The target is an ASCH domain-containing protein from Vulcanisaeta, possibly a single domain of it, with this sequence: MSLKPQFADEVLTGQKKCEVKIFMGTISKGSIVLVYYSSPVRLVRGYFIAGDSIIVRPSELMSILSDRCRDMPRNNMNYVITKYLRSKKRILILDITNPTILPKAITITITQLN

The binder is an antibody Fv, numbered sequentially along each chain, and starts as: VH: QVQLQQSDAELVKPGASVKISCKASGYTNLPLTLHWAKQKPEQGLEWIGYIDEDEDETKYNEKFKGKATLTADKSSSTAYMQLNSLTSEDSAVYFCKRSGQVHWGQGTTLTVSS VL: DIQMTQSPASLSVSVGETVTITCRASENLGYFFAWYQQKQGKSPQLLVYAVINLADGVPSRFSGSGSGTQYSLKINSLQSEDFGSYYCQHSKNRPQTFGGGTRLEIK

Structure prediction before any mutation:
């Protein structure tokens, strides 16, 4: 999972209890999710364990954000609202559990993507 | 799609108690707050209370404290509202709604008649 | 708890007229505001979400507006199928409370 460095820090420090992404496929509860810090950092610095999730439309987003994601930092909340409110695609909302910082960051060379 | 299915209409005598159910289907286990509302004929909606079974939290509108008791059974994805010491003033349609739902439950009509 | 004050409580209008329903909140709601439509004998259904966005299948004669503590629903060129009750609701925090409703009656 690729995140902007600021928001990736919020995940790994436990400040963020849920993650919001465009739905590109299900993430099973219990899966290990690697947190890739996007440009300029471009490193995997940690991971979390996927919790419960829901796939929603933008019309459902606001009510769920204030209920399940109510502890999300204000900057991240504003970013999510601005980015996804007018989306034409479905949205994945995923609980973050057991955020863990790796003792050493991992550089990933992406030569092929699925 | 998440759907909320409420129990059938009830006809009861004054002084009795009733337990209305609200069963969720279609969610992948993201715990969202369930709200309950009352609507008397040709009147507006009144908020009764909410239950958050993940946080073990209930909250009641002061008007309904002692009248209503909210519970949930996580294993069956079913929430309950018990109404005590029924009077004709309790005759209404009762709705449940989870955060993020675009439709409320279908409603449960309660008739308290001597 | 956030208090939602809706006006008018009822309104009797003719087909083709334009109506405006208002809702005032006890605190700033931002985008955490929605309108619901309830037809006779039915449960409420989402009409407008996040202040201005029409739910799927809602005709363009409906429009939402507002910010802060004051919000409005406008119905242009009212149709016979628009009669019923309208409710505002906030989703800023719990409980996600609603206004007292507006009963829209067609003359």
């Amino acid at each position: 999972m690729s995140l902007k460095p600021q928001f990736a820090d919020e995940v790994l420090t436990g400040q963020k209890k849920c993650e919001v992404k465009i739905f590109m496929g299900t993430i099973s509860k219990g899966s290990i999710v690697l947190v890739y810090y996007s440009s300029p950092v471009r490193l995997v610095r940690g991971y979390f364990i996927a919790g419960d999730s829901i796939i929603v439309r933008p019309s459902e987003l606001m009510s769920i954000l204030s209920d399940r994601c109510r502890d999300m930092p204000r900057n991240n909340m504003n970013y999510v609202i601005t980015k996804y409110l007018r989306s034409k695609k479905r949205i994945l909302i995923l609980d973050i559990t057991n955020p863990t910082i790796l003792p050493k960051a991992i550089t990933i060379t992406i030569t092929q993507l699925n | 799609q998440v759907q909320l299915q409420q129990s059938d209409a009830e006809l009861v005598k004054p002084g009795a108690s009733v337990k209305i159910s609200c069963k969720a289907s279609g969610y992948t286990n993201l715990p969202l707050t369930l709200h309950w509302a009352k609507q008397k004929p040709e009147q507006g909606l009144e908020w009764i209370g909410y239950i958050d079974e993940d946080e073990d939290e209930t909250k009641y509108n002061e008007k309904f404290k002692g009248k209503a008791t909210l519970t949930a059974d996580k294993s069956s994805s079913t929430a309950y509202m018990q109404l005590n010491s029924l009077t004709s003033e309790d005759s209404a349609v009762y709705f449940c709604k989870r955060s993020g739902q675009v439709h409320w439950g279908q409603g449960t009509t309660l008739t308290v008649s001597s | 708890d956030i208090q939602m004050t809706q006006s008018p409580a009822s309104l009797s209008v003719s087909v083709g007229e334009t109506v405006t329903i208002t809702c005032r909140a006890s605190e700033n709601l931002g985008y955490f505001f929605a309108w619901y439509q309830q037809k006779q004998g039915k449960s409420p259904q989402l009409l407008v979400y996040a202040v201005i966005n029409l739910a799927d299948g809602v005709p363009s004669r409906f429009s939402g507006s507002g910010s802060g503590t004051q919000y409005s629903l406008k119905i242009n060129s009212l149709q016979s199928e628009d009669f019923g009750s309208y409710y505002c609701q906030h989703s800023k925090n719990r409980p996600q409370t609603f206004g007292g409703g507006t009963r829209l009656e067609i003359k």

The site is mostly helical, spanning much of P58 to R68 and parts of M77 to L85, with strand residues such as D52, S53, I54 and I93 and the loop residue R70. Binder residues always carry VH or VL; bare residue names belong to the target. All structures and effects on binding described here are computed predictions, not laboratory measurements. Each mutant is compared with the parent sequence, meaning the best design so far.

How is the thermodynamic favourability of binding affected by VH S99A? It is predicted to be essentially unaffected, and the parent sequence stays. This CDR-H3 serine hydrogen-bonds to D67 and rests against it. Alanine keeps only the packing, which suggests that the hydroxyl adds little.

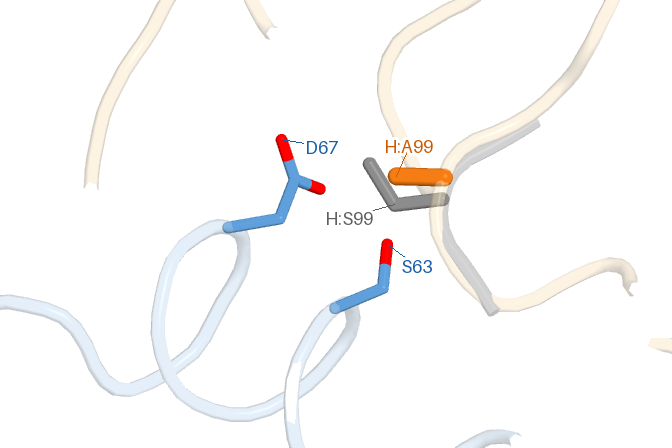
VH S99A beside S63 and D67, with the old side chain gray, the new one orange and target residues blue. The close-ups each come from a single predicted structure, whose polar contacts are dashed; the text follows the consensus of the predictions, so the two can differ.

If we swap in VH G100R, does the binder hold onto the target any differently? Yes, it is predicted to lose much of its hold. The CDR-H3 glycine bonds to S63 through its backbone, whereas the mutant has no reliable docking arrangement. A backbone lying so near the helix probably leaves little room for arginine.

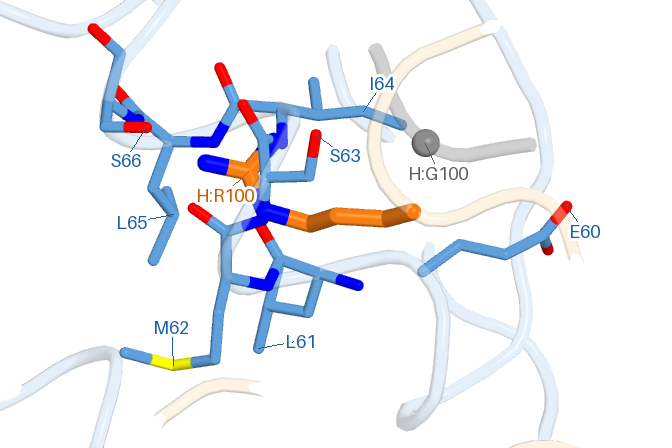
VH G100R with the target stretch from E60 to S66.

Can VH L30Y + VH G100S + VL F32Q + VL S91L be regarded as beneficial for engagement of the target? No, it is predicted to be highly detrimental. The complex cannot be modelled with confidence, so the new contacts are unknown. Polar glutamine may poorly replace the VL F32 ring against M62 and I81, but any of the four swaps could be responsible.

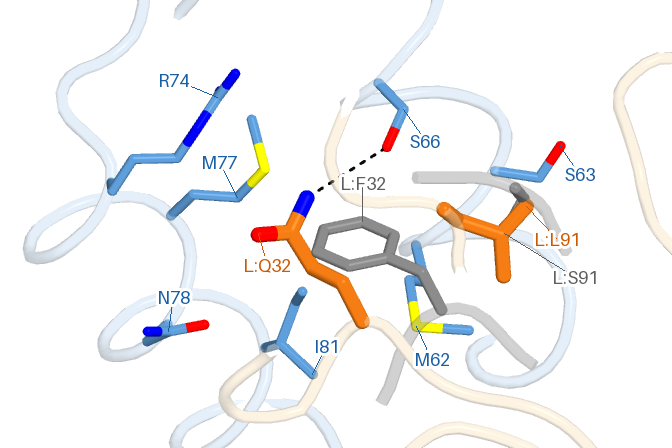
VL F32Q + VL S91L near M62, S63, S66 and I81.

Compared with the parent sequence, does VH Y27F + VH K97V + VH G100E + VL F32I improve binding? No, predicted binding declines sharply, and no dependable placement emerges. The glycine at S63 and the ring against M62, S66 and I81 are again replaced together, so their effects cannot be separated from each other or from the remaining swaps.

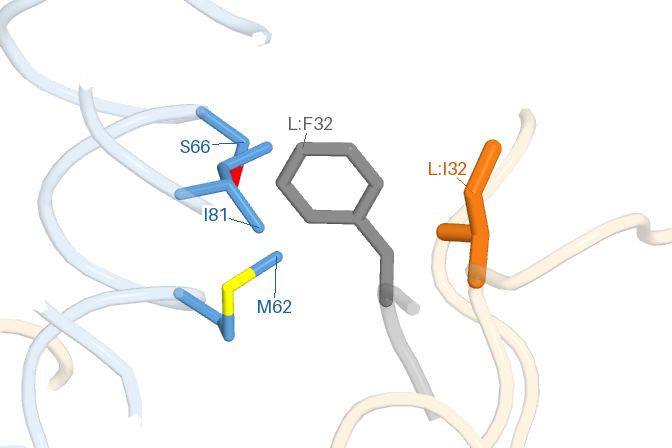
VL F32I beside M62, S66 and I81.

What does VH T28Y + VH S99E + VL Y31V + VL K92R do to the favourability of binding? It goes far down in the prediction, leaving the binder's position uncertain. Glutamate at VH 99 could repel D67, and valine at VL 31 may not reach M62 and I81 as tyrosine does.

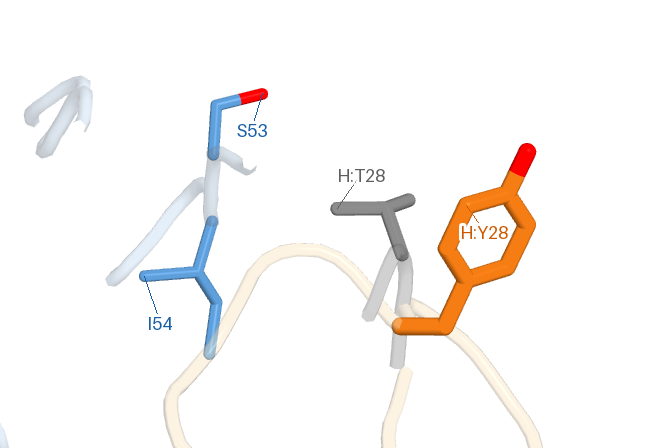
VH T28Y beside S53 and I54.

With VH L30M, does the binder grip the target any differently? Yes, it is predicted to hold on better, and this mutant becomes the parent sequence. In CDR-H1, leucine lies against D52, I54 and R68. Methionine keeps these and adds S53 and I93, while VH P31 gains a backbone hydrogen bond to R68. The longer, flexible, nonpolar chain seems to fit the strand surface more fully.

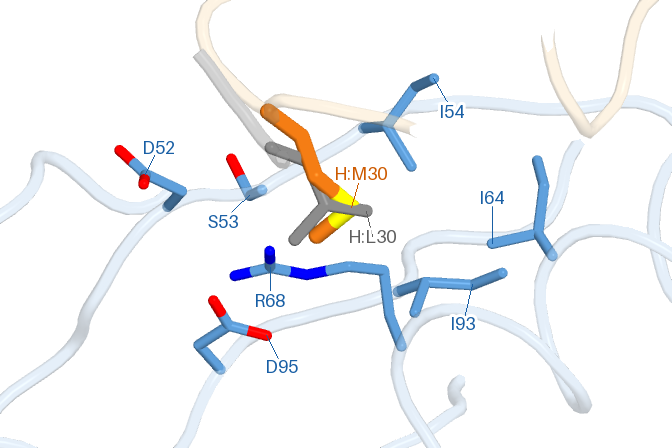
VH L30M among D52, S53, I54, R68 and I93.

Is VH D56G + VH Q101S + VL A55M + VL S91D beneficial for engaging the target? Yes, it is predicted to be beneficial, and all four swaps are carried forward. VL M55 in CDR-L2 reaches S59, where alanine has no steady contact. VL D91 in CDR-L3 retains the S63 contact and backbone bond to S66 and adds M62. Neither new VH residue steadily touches the target, and VL R94 loses its salt bridge to D67. Broader packing may explain the gain, though no swap is tested alone.

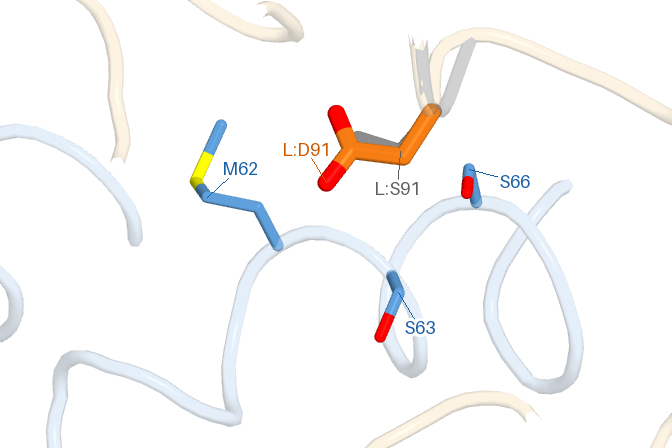
VL S91D beside M62, S63 and S66.

Relative to the parent sequence, has binding improved with VH T33Y + VH V102K + VL F32Y + VL D91H? No, modelled binding has declined. Tyrosine at VH 33 trades threonine's hydrogen bonds to D67 for one to R68, lysine at VH 102 leaves S59, and tyrosine at VL 32 loses M77 and I81. The binder shifts and VH M30 comes away from D52, S53 and I54, losses that apparently outweigh the new bonds.

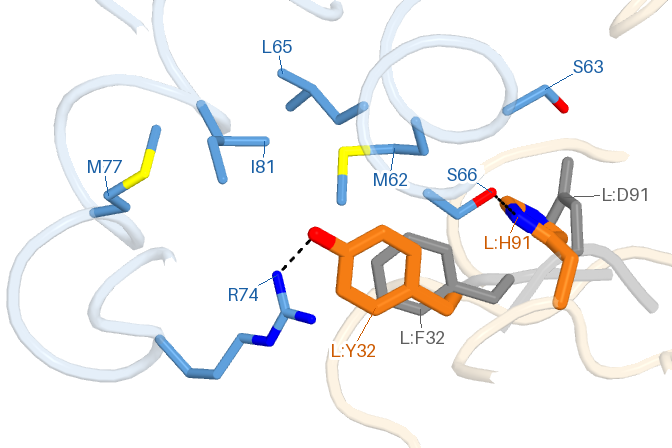
VL F32Y + VL D91H near M62, S66, M77 and I81.

How does the favourability of binding respond to VH Y27K + VL Y31L + VL Y49R + VL A50L? It is computed to fall steeply, with no trustworthy bound structure. In the parent sequence, the framework residue VL Y49 covers P58, S59 and L85, and VL A50 sits against M62 and L85. Charge or extra bulk may suit this largely nonpolar patch poorly.

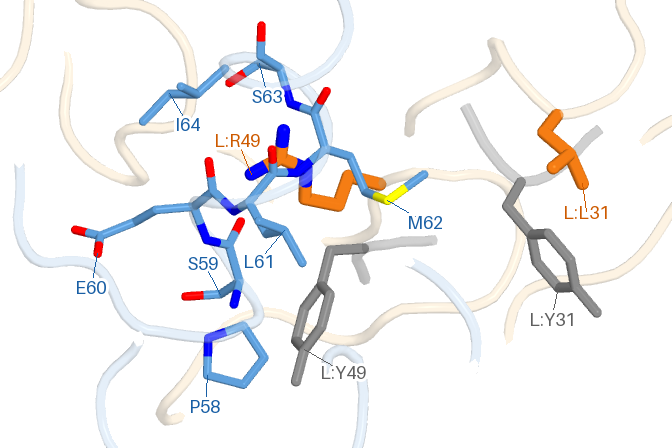
VL Y49R + VL Y31L with the target stretch from P58 to I64.

If we introduce VH N29T + VH L32I + VH G100S + VL Y49F, does the binder's hold change? Yes, it is expected to weaken greatly. The binder moves, VH 32 loses I64 and D67, and serine at VH 100 only grazes S63, without glycine's backbone bond. Phenylalanine at VL 49 preserves the tyrosine's contacts, so the VH swaps are the likelier cause.

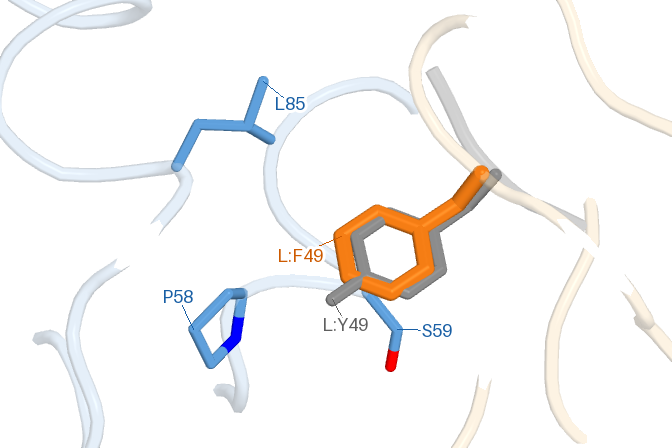
VL Y49F beside P58, S59 and L85.

Does engagement of the target benefit from VH N29F + VH M30T + VH S99A + VL D91H? No, the combination is predicted to be detrimental. Threonine at VH 30 merely brushes R68, giving up methionine's spread across the strands, and VH D54 loses its salt bridge to R68. Histidine at VL 91 keeps the existing contacts, making the short, polar threonine a more plausible culprit.

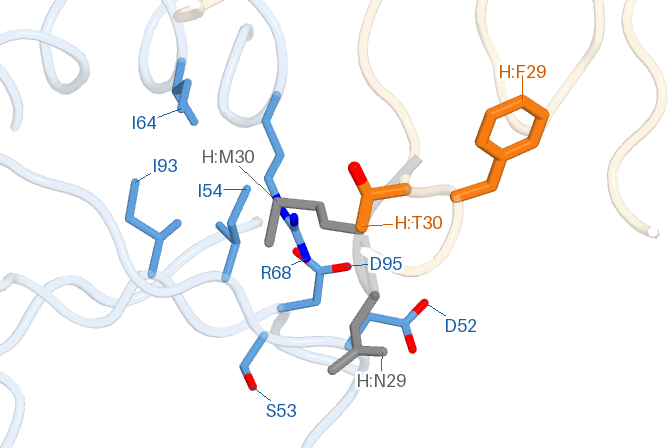
VH M30T + VH N29F near D52, S53, I54, R68 and I93.

Does the VH D54E + VH S99F + VH V102P + VL Y49L version bind better than the parent sequence? No, predicted binding is far poorer, and the docking is unresolved. Phenylalanine may crowd S63 and D67 where serine fits, proline may distort CDR-H3, and leucine removes the ring lying over P58 and L85.

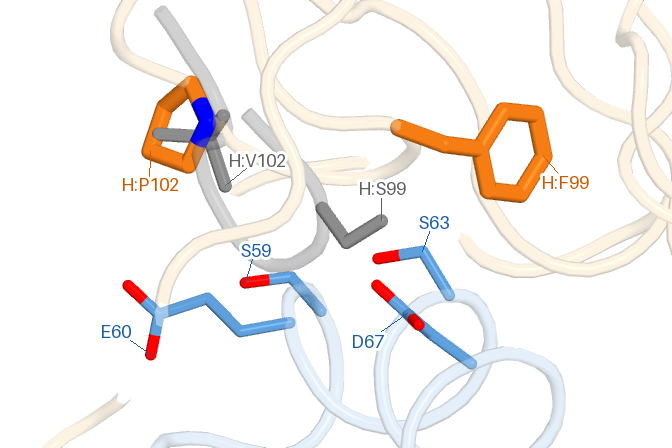
VH S99F + VH V102P near S59, E60, S63 and D67.

How is the favourability of binding affected by VH P31R + VH L32Y + VH S99A + VH G100S? It is predicted to go down. The larger CDR-H1 residues make only glancing contact, where proline meets D52 and leucine meets I64 and D67. Serine at VH 100 touches E60 and S63, and the backbone bond to S63 passes to VH A99. The binder also shifts, drawing VH M30 off D52, S53 and R68, which probably contributes.

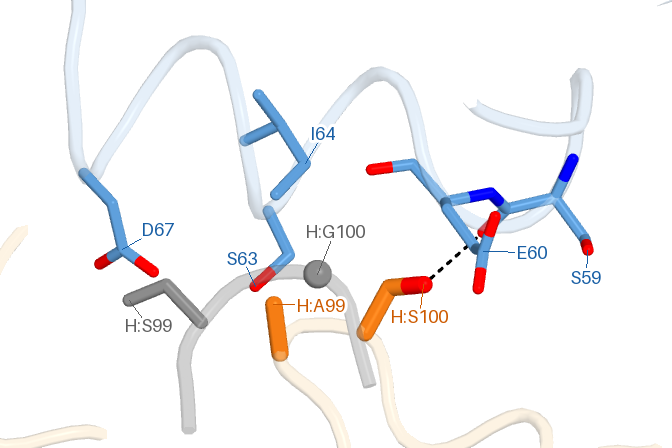
VH S99A + VH G100S beside E60, S63, I64 and D67.

Does swapping in VL F32W + VL Y49F + VL D91R + VL R94M alter the binder's hold? Yes, much of its predicted hold is lost, and no convincing complex results. Tryptophan and arginine may overfill the space around M62 and S66 that VL F32 and VL D91 occupy, although there are no new contacts to confirm this.

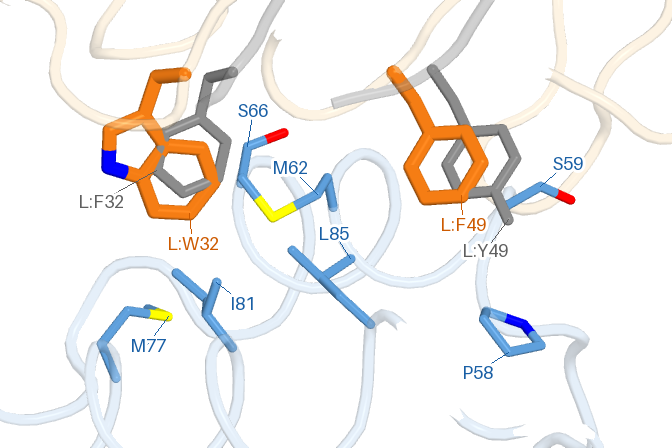
VL F32W + VL Y49F near P58, M62, S66, I81 and L85.

Can VH N29S + VH S99A + VL K92S + VL P95V be considered helpful for engagement? Yes, it is predicted to help, and all four swaps enter the parent sequence. VH S29 hydrogen-bonds to the backbone of S53, and the backbone of VL S92 bonds to S66, where both earlier residues only skim the surface. Small serines may let these loops settle closer. VH A99 still lies against D67, and VL 95 remains without steady contact. The gain belongs to the group and comes despite loss of the salt bridge from VH D54 to R68.

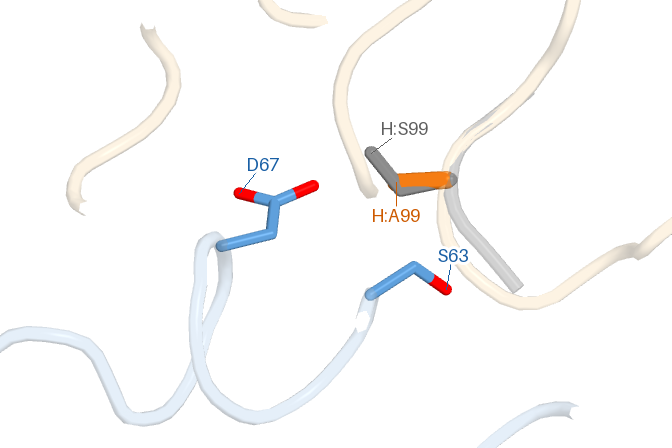
VH S99A beside S63 and D67.

Set against the parent sequence, does VH L32N + VH S101G + VL M55S + VL D91S show improved binding? No, computed binding declines greatly. Asparagine at VH 32 gives up leucine's packing against I64, D67 and R68. Serine at VL 55 no longer reaches S59, and serine at VL 91 lacks aspartate's hydrogen bond to S66. The interface appears to thin at several points along the helix.

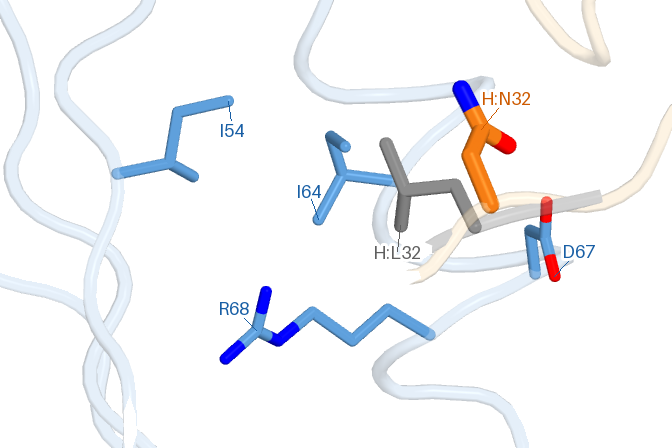
VH L32N among I54, I64, D67 and R68.

What happens to the favourability of binding with VH S29N + VH M30V + VH G100A + VL N93D? It is predicted to drop. Asparagine at VH 29 loses the bond to S53, and valine at VH 30 keeps only I54 and R68. Alanine at VH 100 preserves the bond to S63 and touches I64, while VL D93 gains a salt bridge to R70, but these seem not to offset the lost strand contacts.

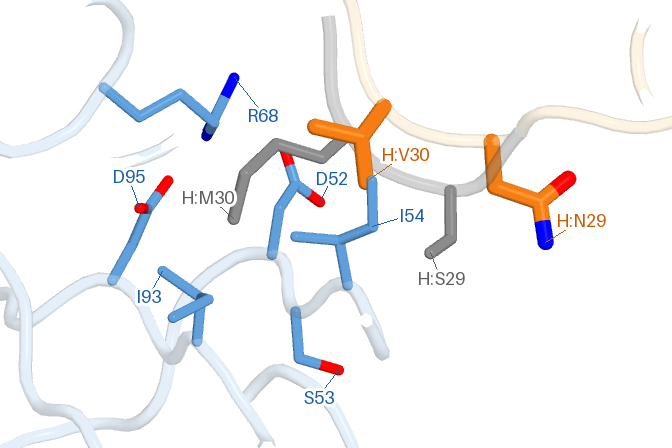
VH M30V + VH S29N near D52, S53, I54, R68 and I93.

The best design overall, predicted to bind far better than the start and with a confidently modelled interface, carries VH N29S + VH L30M + VH D56G + VH S99A + VH Q101S + VL A55M + VL S91D + VL K92S + VL P95V: VH: QVQLQQSDAELVKPGASVKISCKASGYTSMPLTLHWAKQKPEQGLEWIGYIDEDEGETKYNEKFKGKATLTADKSSSTAYMQLNSLTSEDSAVYFCKRAGSVHWGQGTTLTVSS VL: DIQMTQSPASLSVSVGETVTITCRASENLGYFFAWYQQKQGKSPQLLVYAVINLMDGVPSRFSGSGSGTQYSLKINSLQSEDFGSYYCQHDSNRVQTFGGGTRLEIK

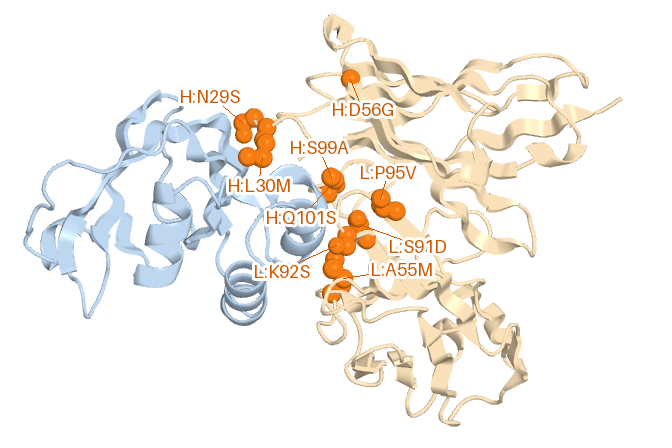
The whole final complex, with the target pale blue, the binder pale orange and side chains that differ from the start as orange spheres.

For this target, the predictions favor close hydrogen bonding along the helix at S63, S66 and D67, flanked by nonpolar packing. The clearest preference is for methionine at VH 30, reaching across I54 to I93. Beside it, the best design has serine at VH 29 for the S53 backbone, leucine at VH 32 against I64, and threonine at VH 33 bonding to D67. CDR-H3 does best with small residues at the helix: serine or alanine at VH 99 and glycine at VH 100.

On the other chain, the favored arrangement has aromatic rings at VL 31, VL 32 and VL 49 over P58, M62, I81 and L85, methionine at VL 55 against S59, and aspartate at VL 91 and serine at VL 92 in a loop that bonds to S66 largely through its backbone. Most of these preferences are inferred from grouped swaps. The predictions argue against bulk or charge at VH 99 and VH 100, short branched residues at VH 30, and giving up nonpolar packing for an extra polar bond.